# Side-chain chemistry of a minibinder against a Corynebacterium acetyltransferase

The binder covers an acidic surface, made mostly of loops, on a putative acetyltransferase from Corynebacterium. Aspartates and glutamates lie there alongside a phenylalanine, a leucine and exposed backbone. The binder is a 70-residue helical protein that meets this surface mainly through its first and second helices.

Target sequence: MPDSPDLNDPFSPTTARDGSLITFRRPTETDRPFIEQMFREAETFGDADRELPEGFEDDNHRYVGLWTEDQGGIVIQKDGMDIGAAWFRIGTEDEHCSGFISEDVPEVALALAPGHPGAGLGSLLMERAMVLAKTSGAPGISLAVDFGNDRAEHVYERIGYQHRGLAESGDCKVMYYEFDRE

Starting binder sequence: SLTPEEKVLNAAKKYKARAREMSEEEAKRFAREIVEARLENAGIDSPEKEDELTEAFLDYLREEGVLPPQ

Co-folded model of the target and the binder:
């Protein structure tokens, strides 16, 4: 019978198509500089010469500054090197990020370091984040995606995220995946 | 409680840097896409409002030197 990874363990290792060992670990507070670096790189699409968007510092505060390790996340590693992260923000009606739906739905942010896109690692990381959110008892998971980021939007649609309109600001799209109930 | 005009300005500010990497024709299509999505989200079907808000987006980019003056 075919073997598969433990679908209820979001941290189980796997092997990439190129044979690299892919491992996962929980972020701690000491990972905040790495998470900030990942967030900044995602906002510039890995191009250090690209101008940061207006409002970046406010977004950095909401997505990274207010993140805590008890909100959860996953660091993805390739051959023992940290190459990306997915992390959760648990918002309230008065304080939340762009992809907020409700206080019981975690919002995920996700980024990979440059040089790793297109190898399926973004989809893998997202799927592991979804397992983590589901096994933590959430009814679903949400995210924000910028206009013009068609590749990421397409990936999320293929996974099964559904569009939920625009953020309150109107400057990005909100997508949501509802987990199955028992 | 932001007005539709304020929301378009917020989007123009957010995407200004990305728009610098676009041709003028690409920026026009991009602005219209954003405005169309916002009007759809608000339940507004008005070609006149779409044109007005798209032009407001582009005017901001012109003021910021991203697009050439009209």
């Amino acid at each position: 019978m075919p073997d598969s990874p433990d679908l209820n363990d979001p941290f189980s290792p796997t092997t990439a198509r190129d044979g690299s060992l892919i491992t996962f670990r929980r972020p701690t507070e000491t990972d905040r500089p790495f998470i900030e670096q990942m967030f900044r790189e995602a906002e510039t699409f890995g191009d250090a010469d690209r101008e940061l968007p207006e409002g970046f510092e406010d977004d950095n505060h909401r997505y990274v500054g207010l993140w805590t390790e008890d909100q959860g996340g996953i660091v993805i590693q390739k051959d023992g090197m940290d190459i990306g992260a997915a992390w959760f923000r648990i918002g309230t009606e008065d304080e939340h990020c762009s992809g907020f739906i409700s206080e019981d739905v975690p919002e995920v942010a996700l980024a990979l370091a440059p040089g790793h896109p297109g190898a399926g690692l973004g989809s893998l990381l997202m799927e592991r984040a979804m397992v983590l959110a589901k096994t933590s008892g959430a009814p679903g998971i949400s995210l924000a995606v910028d206009f013009g980021n068609d590749r990421a939007e397409h990936v999320y649609e293929r996974i099964g995220y559904q569009h939920r309109g625009l953020a309150e600001s109107g400057d990005c799209k909100v997508m949501y995946y509802e987990f199955d109930r028992e | 409680s932001l007005t539709p005009e304020e929301k378009v300005l917020n989007a123009a500010k957010k995407y200004k840097a990305r728009a610098r990497e676009m041709s003028e024709e690409e920026a026009k299509r991009f602005a219209r896409e954003i405005v169309e999505a916002r009007l759809e989200n608000a339940g507004i079907d008005s070609p006149e409002k779409e044109d007005e808000l798209t032009e407001a987006f582009l005017d901001y980019l012109r003021e910021e030197g991203v697009l050439p003056p009209q």

All structures and effects described here are predicted, and none comes from measurement. Each round edits binder residues in the working design, the best one up to that point, and is judged against it.

## The helix faces around target D171 and F147

Round 1 makes K14->N in helix 1. The lysine forms salt bridges with target D146 and D171, lies against D171 and hydrogen-bonds to its backbone. Predicted affinity after the edit stands far below that of the working design, and K14 stays. The variant cannot be placed reliably on the target, probably because a short, neutral amide replaces neither the reach nor the charge of lysine.

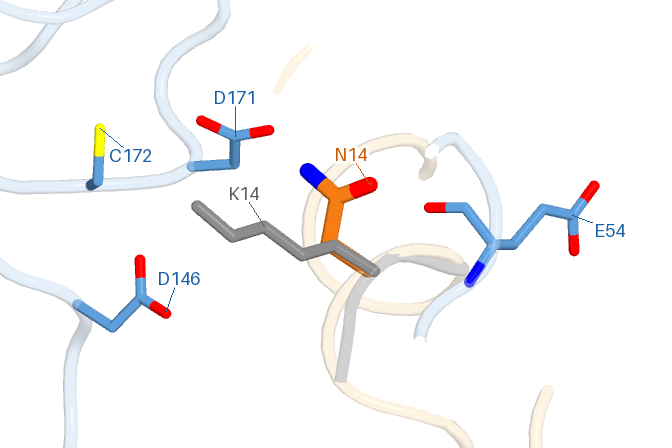
K14->N is overlaid on the earlier design's pose near target E54, D146 and D171, with the old side chain gray, the new one orange and target residues blue. Dashes in these pictures mark polar contacts in a single prediction; a bond that most other predictions lack is treated as absent in the text.

Round 2 makes F30->L in helix 2, where the ring rests against target F147. In this variant, predicted recognition of the target is improved, and L30 enters the working design. Leucine keeps the F147 contact. Binder E33 now touches target F147 and forms a salt bridge with target K173, while binder R38 gains a hydrogen bond to the backbone of target S169. The smaller side chain may let helix 2 settle more closely.

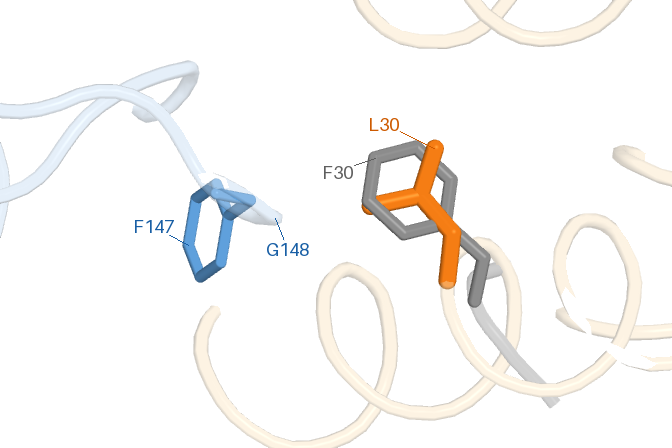
F30->L is shown with target F147 and G148.

Round 3 combines A17->I/E21->D/E33->Q. A17 touches target E51, and E21 touches target R50. E33 meets target F147 and K173 but also lies near the like charge of target D150. Set against the working design, the variant is a far weaker predicted binder and is dropped. I17 contacts target R50 and E51, whereas D21 only grazes target F45 and R50, and Q33 only grazes F147. Losing the K173 salt bridge may contribute, but the edits cannot be judged separately.

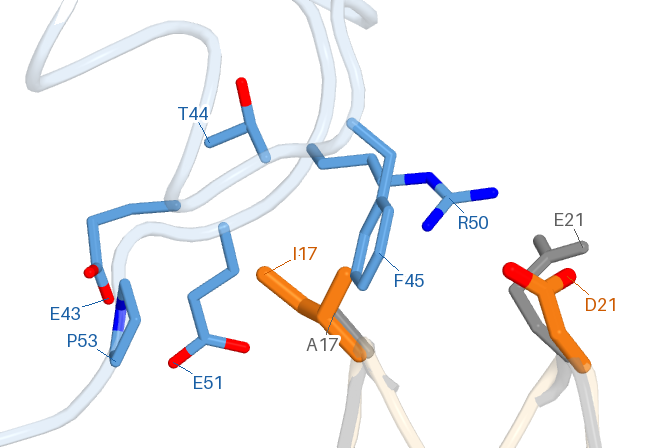
A17->I/E21->D is shown near target F45, R50 and E51, with the old binder overlaid on the new pose.

Round 4 makes E33->Y alone, replacing the glutamate that touches target F147 and pairs with target K173. Computed affinity falls sharply, and E33 stays. No dependable binding arrangement emerges. Tyrosine cannot form the salt bridge, and its ring may crowd F147.

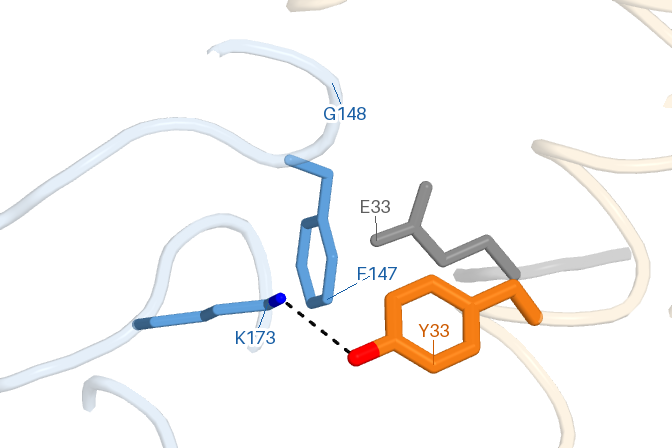
E33->Y is shown with target F147, G148 and K173.

Round 5 combines K14->R/Y15->F/L30->K. K14 pairs with target D146 and D171, and L30 touches target F147. Y15 lies against all of these target residues and hydrogen-bonds to the backbone of F147 and D171. The combination is predicted to be highly unfavorable to binding and is discarded. The modelled complex is too uncertain to assign contacts. Removing the tyrosine hydroxyl and placing a charge beside F147 are both plausible causes, though neither is isolated.

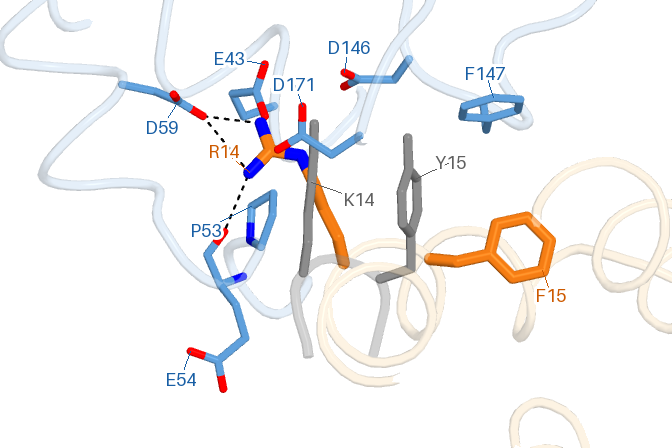
K14->R/Y15->F is shown among target E43, D59, D146, F147 and D171.

## The binder loops, the central tyrosine and the rim

Round 6 makes S46->D at a loop position with no persistent target contact. Predicted affinity stands about level with that of the working design, which keeps S46. The aspartate also stays clear of the target, which likely explains why an added negative charge is tolerated.

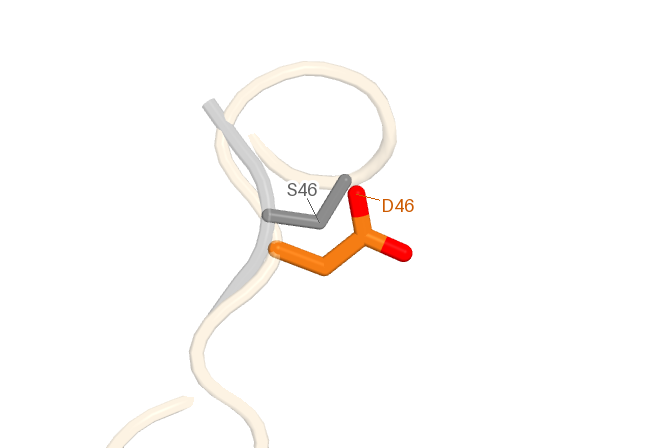
S46->D is shown with no target residue close enough to draw.

Round 7 makes Y15->K, removing the ring that sits against target D146, F147 and D171, together with its hydrogen bonds to target backbone. Modelled recognition is far poorer than in the working design, and Y15 stays. The variant has no well-defined position on the target. Despite the nearby acids, positive charge appears to be no substitute for the shape and hydrogen bonding of tyrosine.

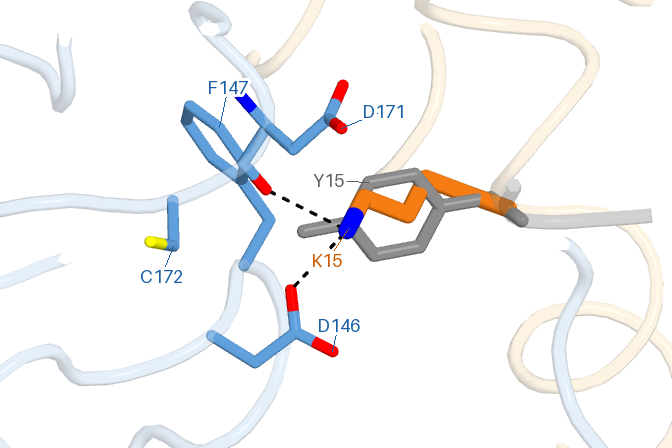
Y15->K is shown with target D146, F147, D171 and C172.

Round 8 makes N41->F in helix 2, where the asparagine leans on target L166. The variant is predicted to be a much weaker binder than the working design and is not kept. Phenylalanine touches target G165 as well as L166, so the contacts alone do not explain the loss. The ring may be too bulky for this edge of the site.

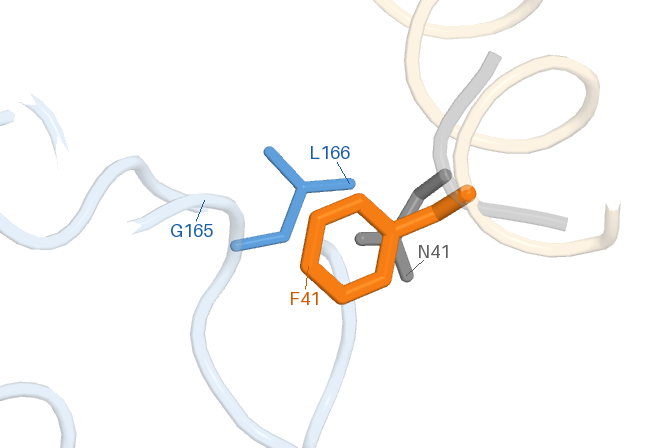
N41->F is shown beside target G165 and L166.

Round 9 makes L67->I in the binder's terminal loop, which has no lasting target contact at this position. Computed affinity stays roughly where it was, and L67 is retained. Isoleucine likewise makes no regular contact, consistent with a conservative exchange outside the interface.

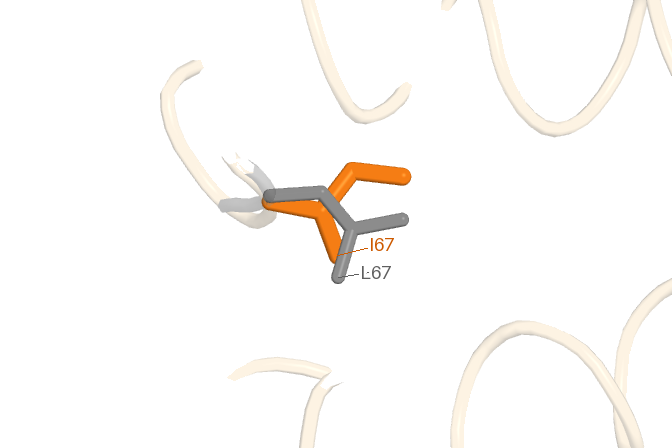
L67->I is shown with no target residue within drawing distance.

Round 10 combines A17->P/R38->I/K49->L. A17 touches target E51, R38 touches target G170 and hydrogen-bonds to the backbone of target S169, and K49 in helix 3 has no regular target partner. The set is predicted to be highly favorable to binding, and all three edits are carried forward. P17 rests against target P53 as well as E51, I38 merely brushes target L166 and G170, and L49 stays off the interface. Binder K7 gains contact with target S169, and binder K16 forms a salt bridge with target E51. Proline usually disturbs a helix, but here it may adjust helix 1 to fit the target loop. No single edit can be given the credit.

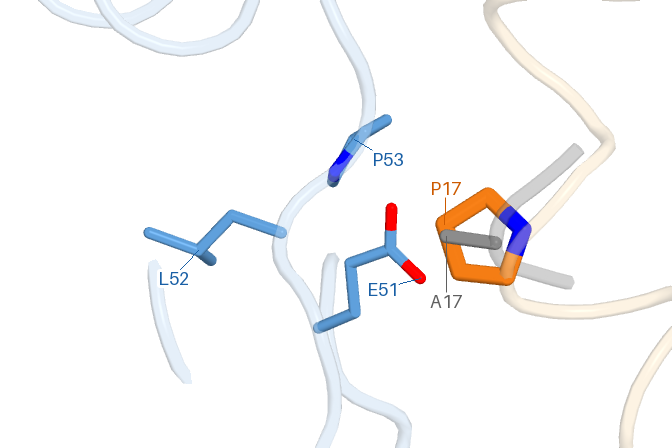
A17->P is shown with target E51, L52 and P53.

## The D146 and D171 pair and the F147 patch of the target

Round 11 makes Y15->H. The tyrosine still contacts target D146, F147 and D171, with hydrogen bonds to the backbone of F147 and D171. Predicted affinity after the edit stands below that of the working design, so Y15 remains. Histidine touches only F147. Binder K14 loses its backbone hydrogen bond to D171, and binder R18 loses its contact and salt bridge with D146. Binder L2 and N10 gain contacts with target S169, and R18 bonds to the F147 backbone, but these apparently do not compensate. The smaller ring seems unable to span both target loops.

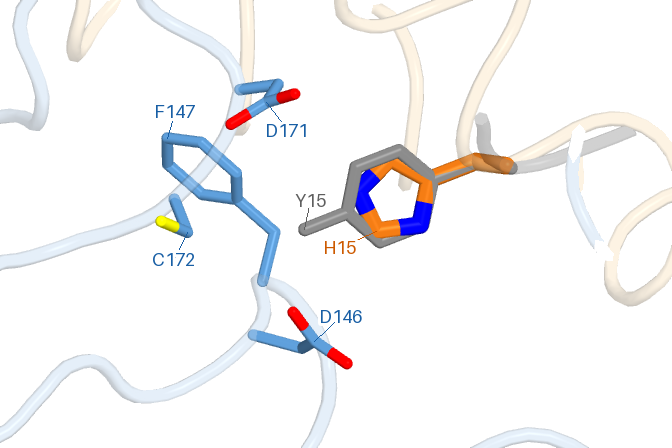
Y15->H is shown near target D146, F147, D171 and C172.

Round 12 makes K14->S, replacing the lysine that bridges target D146 and D171. Predicted recognition is far poorer than in the working design, and the edit is dropped. Serine still touches and hydrogen-bonds to D171, and binder I38 settles against target L166, but the salt bridges from position 14 are gone. As with asparagine, a short polar group appears insufficient between these carboxylates.

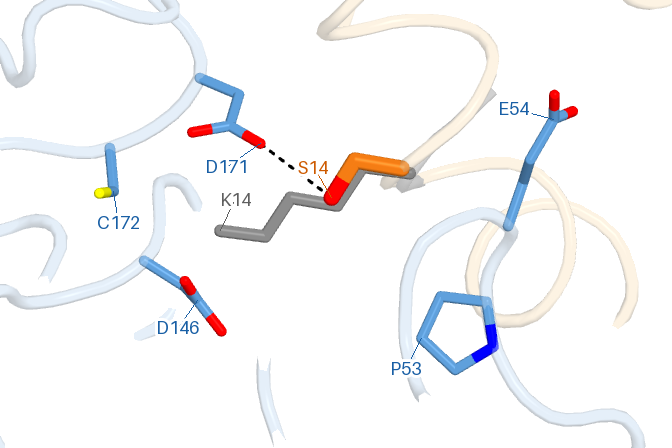
K14->S is shown with target E54, D146 and D171.

Round 13 combines K13->L/I34->L/Y60->F. K13 lies along target E54, I34 rests on target F147, and Y60 makes only marginal contact with E54. Set against the working design, the variant is a weaker predicted binder and is not adopted. L13 still touches E54, L34 touches target D171 as well as F147, and F60 has no sustained contact. Binder E33 no longer sits close to target D150. These modest changes do not clearly explain the loss or point to one edit.

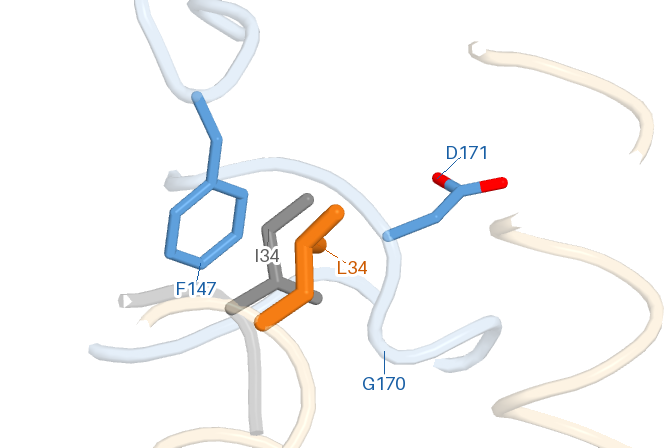
I34->L is shown with target F147, G170 and D171.

Round 14 makes I34->K at the isoleucine that rests on target F147. Modelled affinity falls steeply, and I34 stays. No trustworthy complex is obtained. A likely reason is that a charged amine must shed water to enter this nonpolar contact and gains little in return.

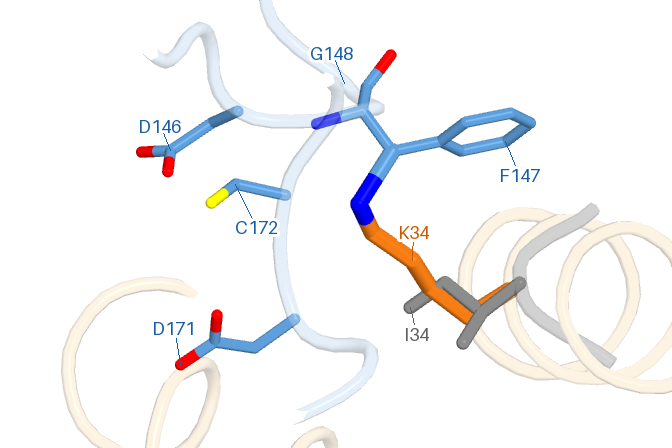
I34->K is shown among target D146, F147, G148 and D171.

## Helix 1 along the acidic loops

Round 15 makes K14->R on its own, at the lysine that pairs with target D146 and D171. The edit seems largely inconsequential for predicted binding, and the working design keeps K14. Arginine forms salt bridges with target E43, D59 and D146 and still touches D171, while binder L2 and N10 gain contacts with target S169. A long, positive side chain thus appears sufficient even when its partners change. This suggests that the loss in round 5 involves the other edits made there.

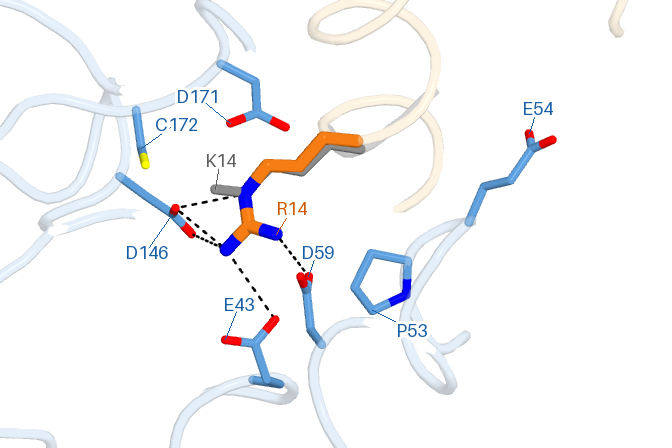
K14->R is shown with target E43, D59, D146 and D171.

Round 16 makes A19->M at a helix 1 position with no consistent target contact. Predicted affinity stands above that of the working design, and M19 is carried forward. Methionine does not engage the target either. Elsewhere, binder L2 touches target S169, binder N10 hydrogen-bonds to the S169 backbone, and binder K13 forms a salt bridge with target E54, while binder E33 loses contact with target F147. The effect is probably indirect, perhaps through packing within the binder. The S169 contacts alone do not explain it, since they also appear in rounds 11 and 15.

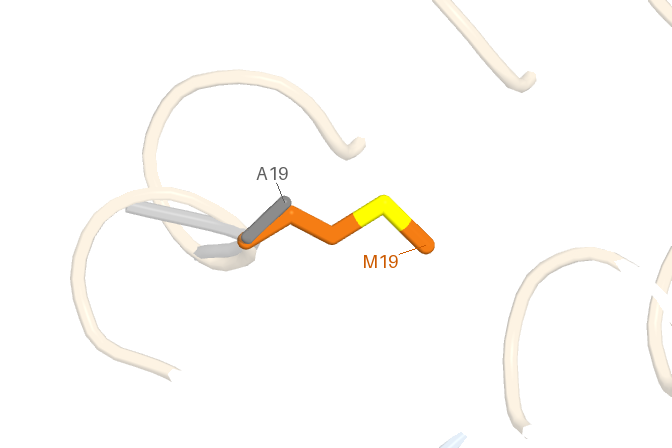
A19->M is shown with no target residue near enough to include.

Round 17 makes Y15->W, replacing the tyrosine that lies against target D146 and bonds to the backbone of target F147 and D171. Computed recognition is far poorer than in the working design, and Y15 stays. Tryptophan touches target D146, F147 and G148 but lacks the hydrogen bonds and the D171 contact. Binder I38 gains contact with target L166, but binder K7 leaves target S169, binder K13 loses its salt bridge, and binder K14 loses its backbone hydrogen bond. A larger aromatic surface apparently cannot reproduce the geometry of tyrosine.

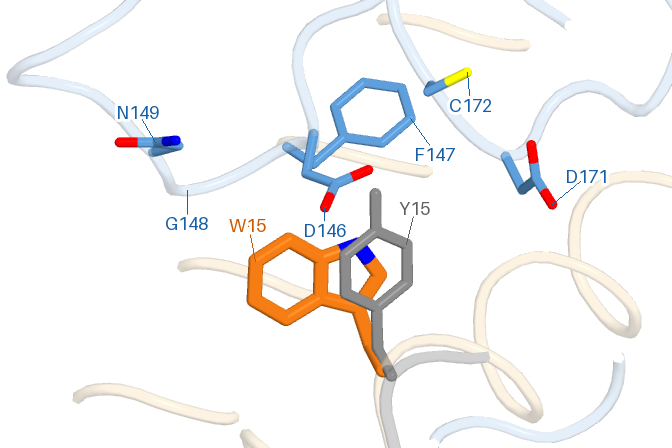
Y15->W is shown with target D146, F147, G148 and D171.

## The interface as a whole

The best design is the one from round 16, which carries A17->P/A19->M/F30->L/R38->I/K49->L. It is predicted to bind far better than the starting design, and its interface is modelled with confidence.

Final binder sequence: SLTPEEKVLNAAKKYKPRMREMSEEEAKRLAREIVEAILENAGIDSPELEDELTEAFLDYLREEGVLPPQ

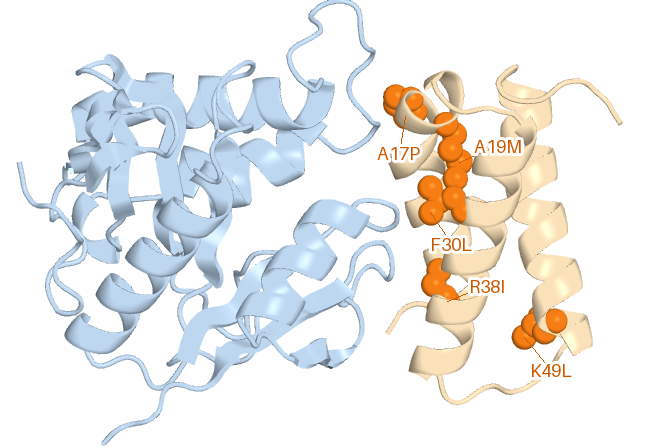
The whole final complex is shown with the target pale blue, the binder pale orange and the side chains that differ from the start as orange spheres.

The predictions favor a positively charged helix 1 laid along the target's acidic loops. Binder position 14 calls for a long cation, either lysine or arginine, near target D146 and D171. Around it, binder K13 pairs with target E54, binder K16 and R20 with target E51, and binder R18 with target E43 and D146. Binder position 15 favors tyrosine, which combines ring contact with hydrogen bonds to the backbone of target F147 and D171.

On helix 2, the favored design surrounds target F147 with the aliphatic binder residues L30, I34 and A37. It also keeps binder E33 opposite target K173 and the compact, polar binder N41 against target L166. Methionine is favored at binder position 19 despite lying off the interface, while P17, I38 and L49 are supported only as a set. The binder changes that the predictions disfavor are short neutral residues at 14, lysine, histidine or tryptophan at 15, lysine at 34, and the bulky rings of tyrosine at 33 and phenylalanine at 41.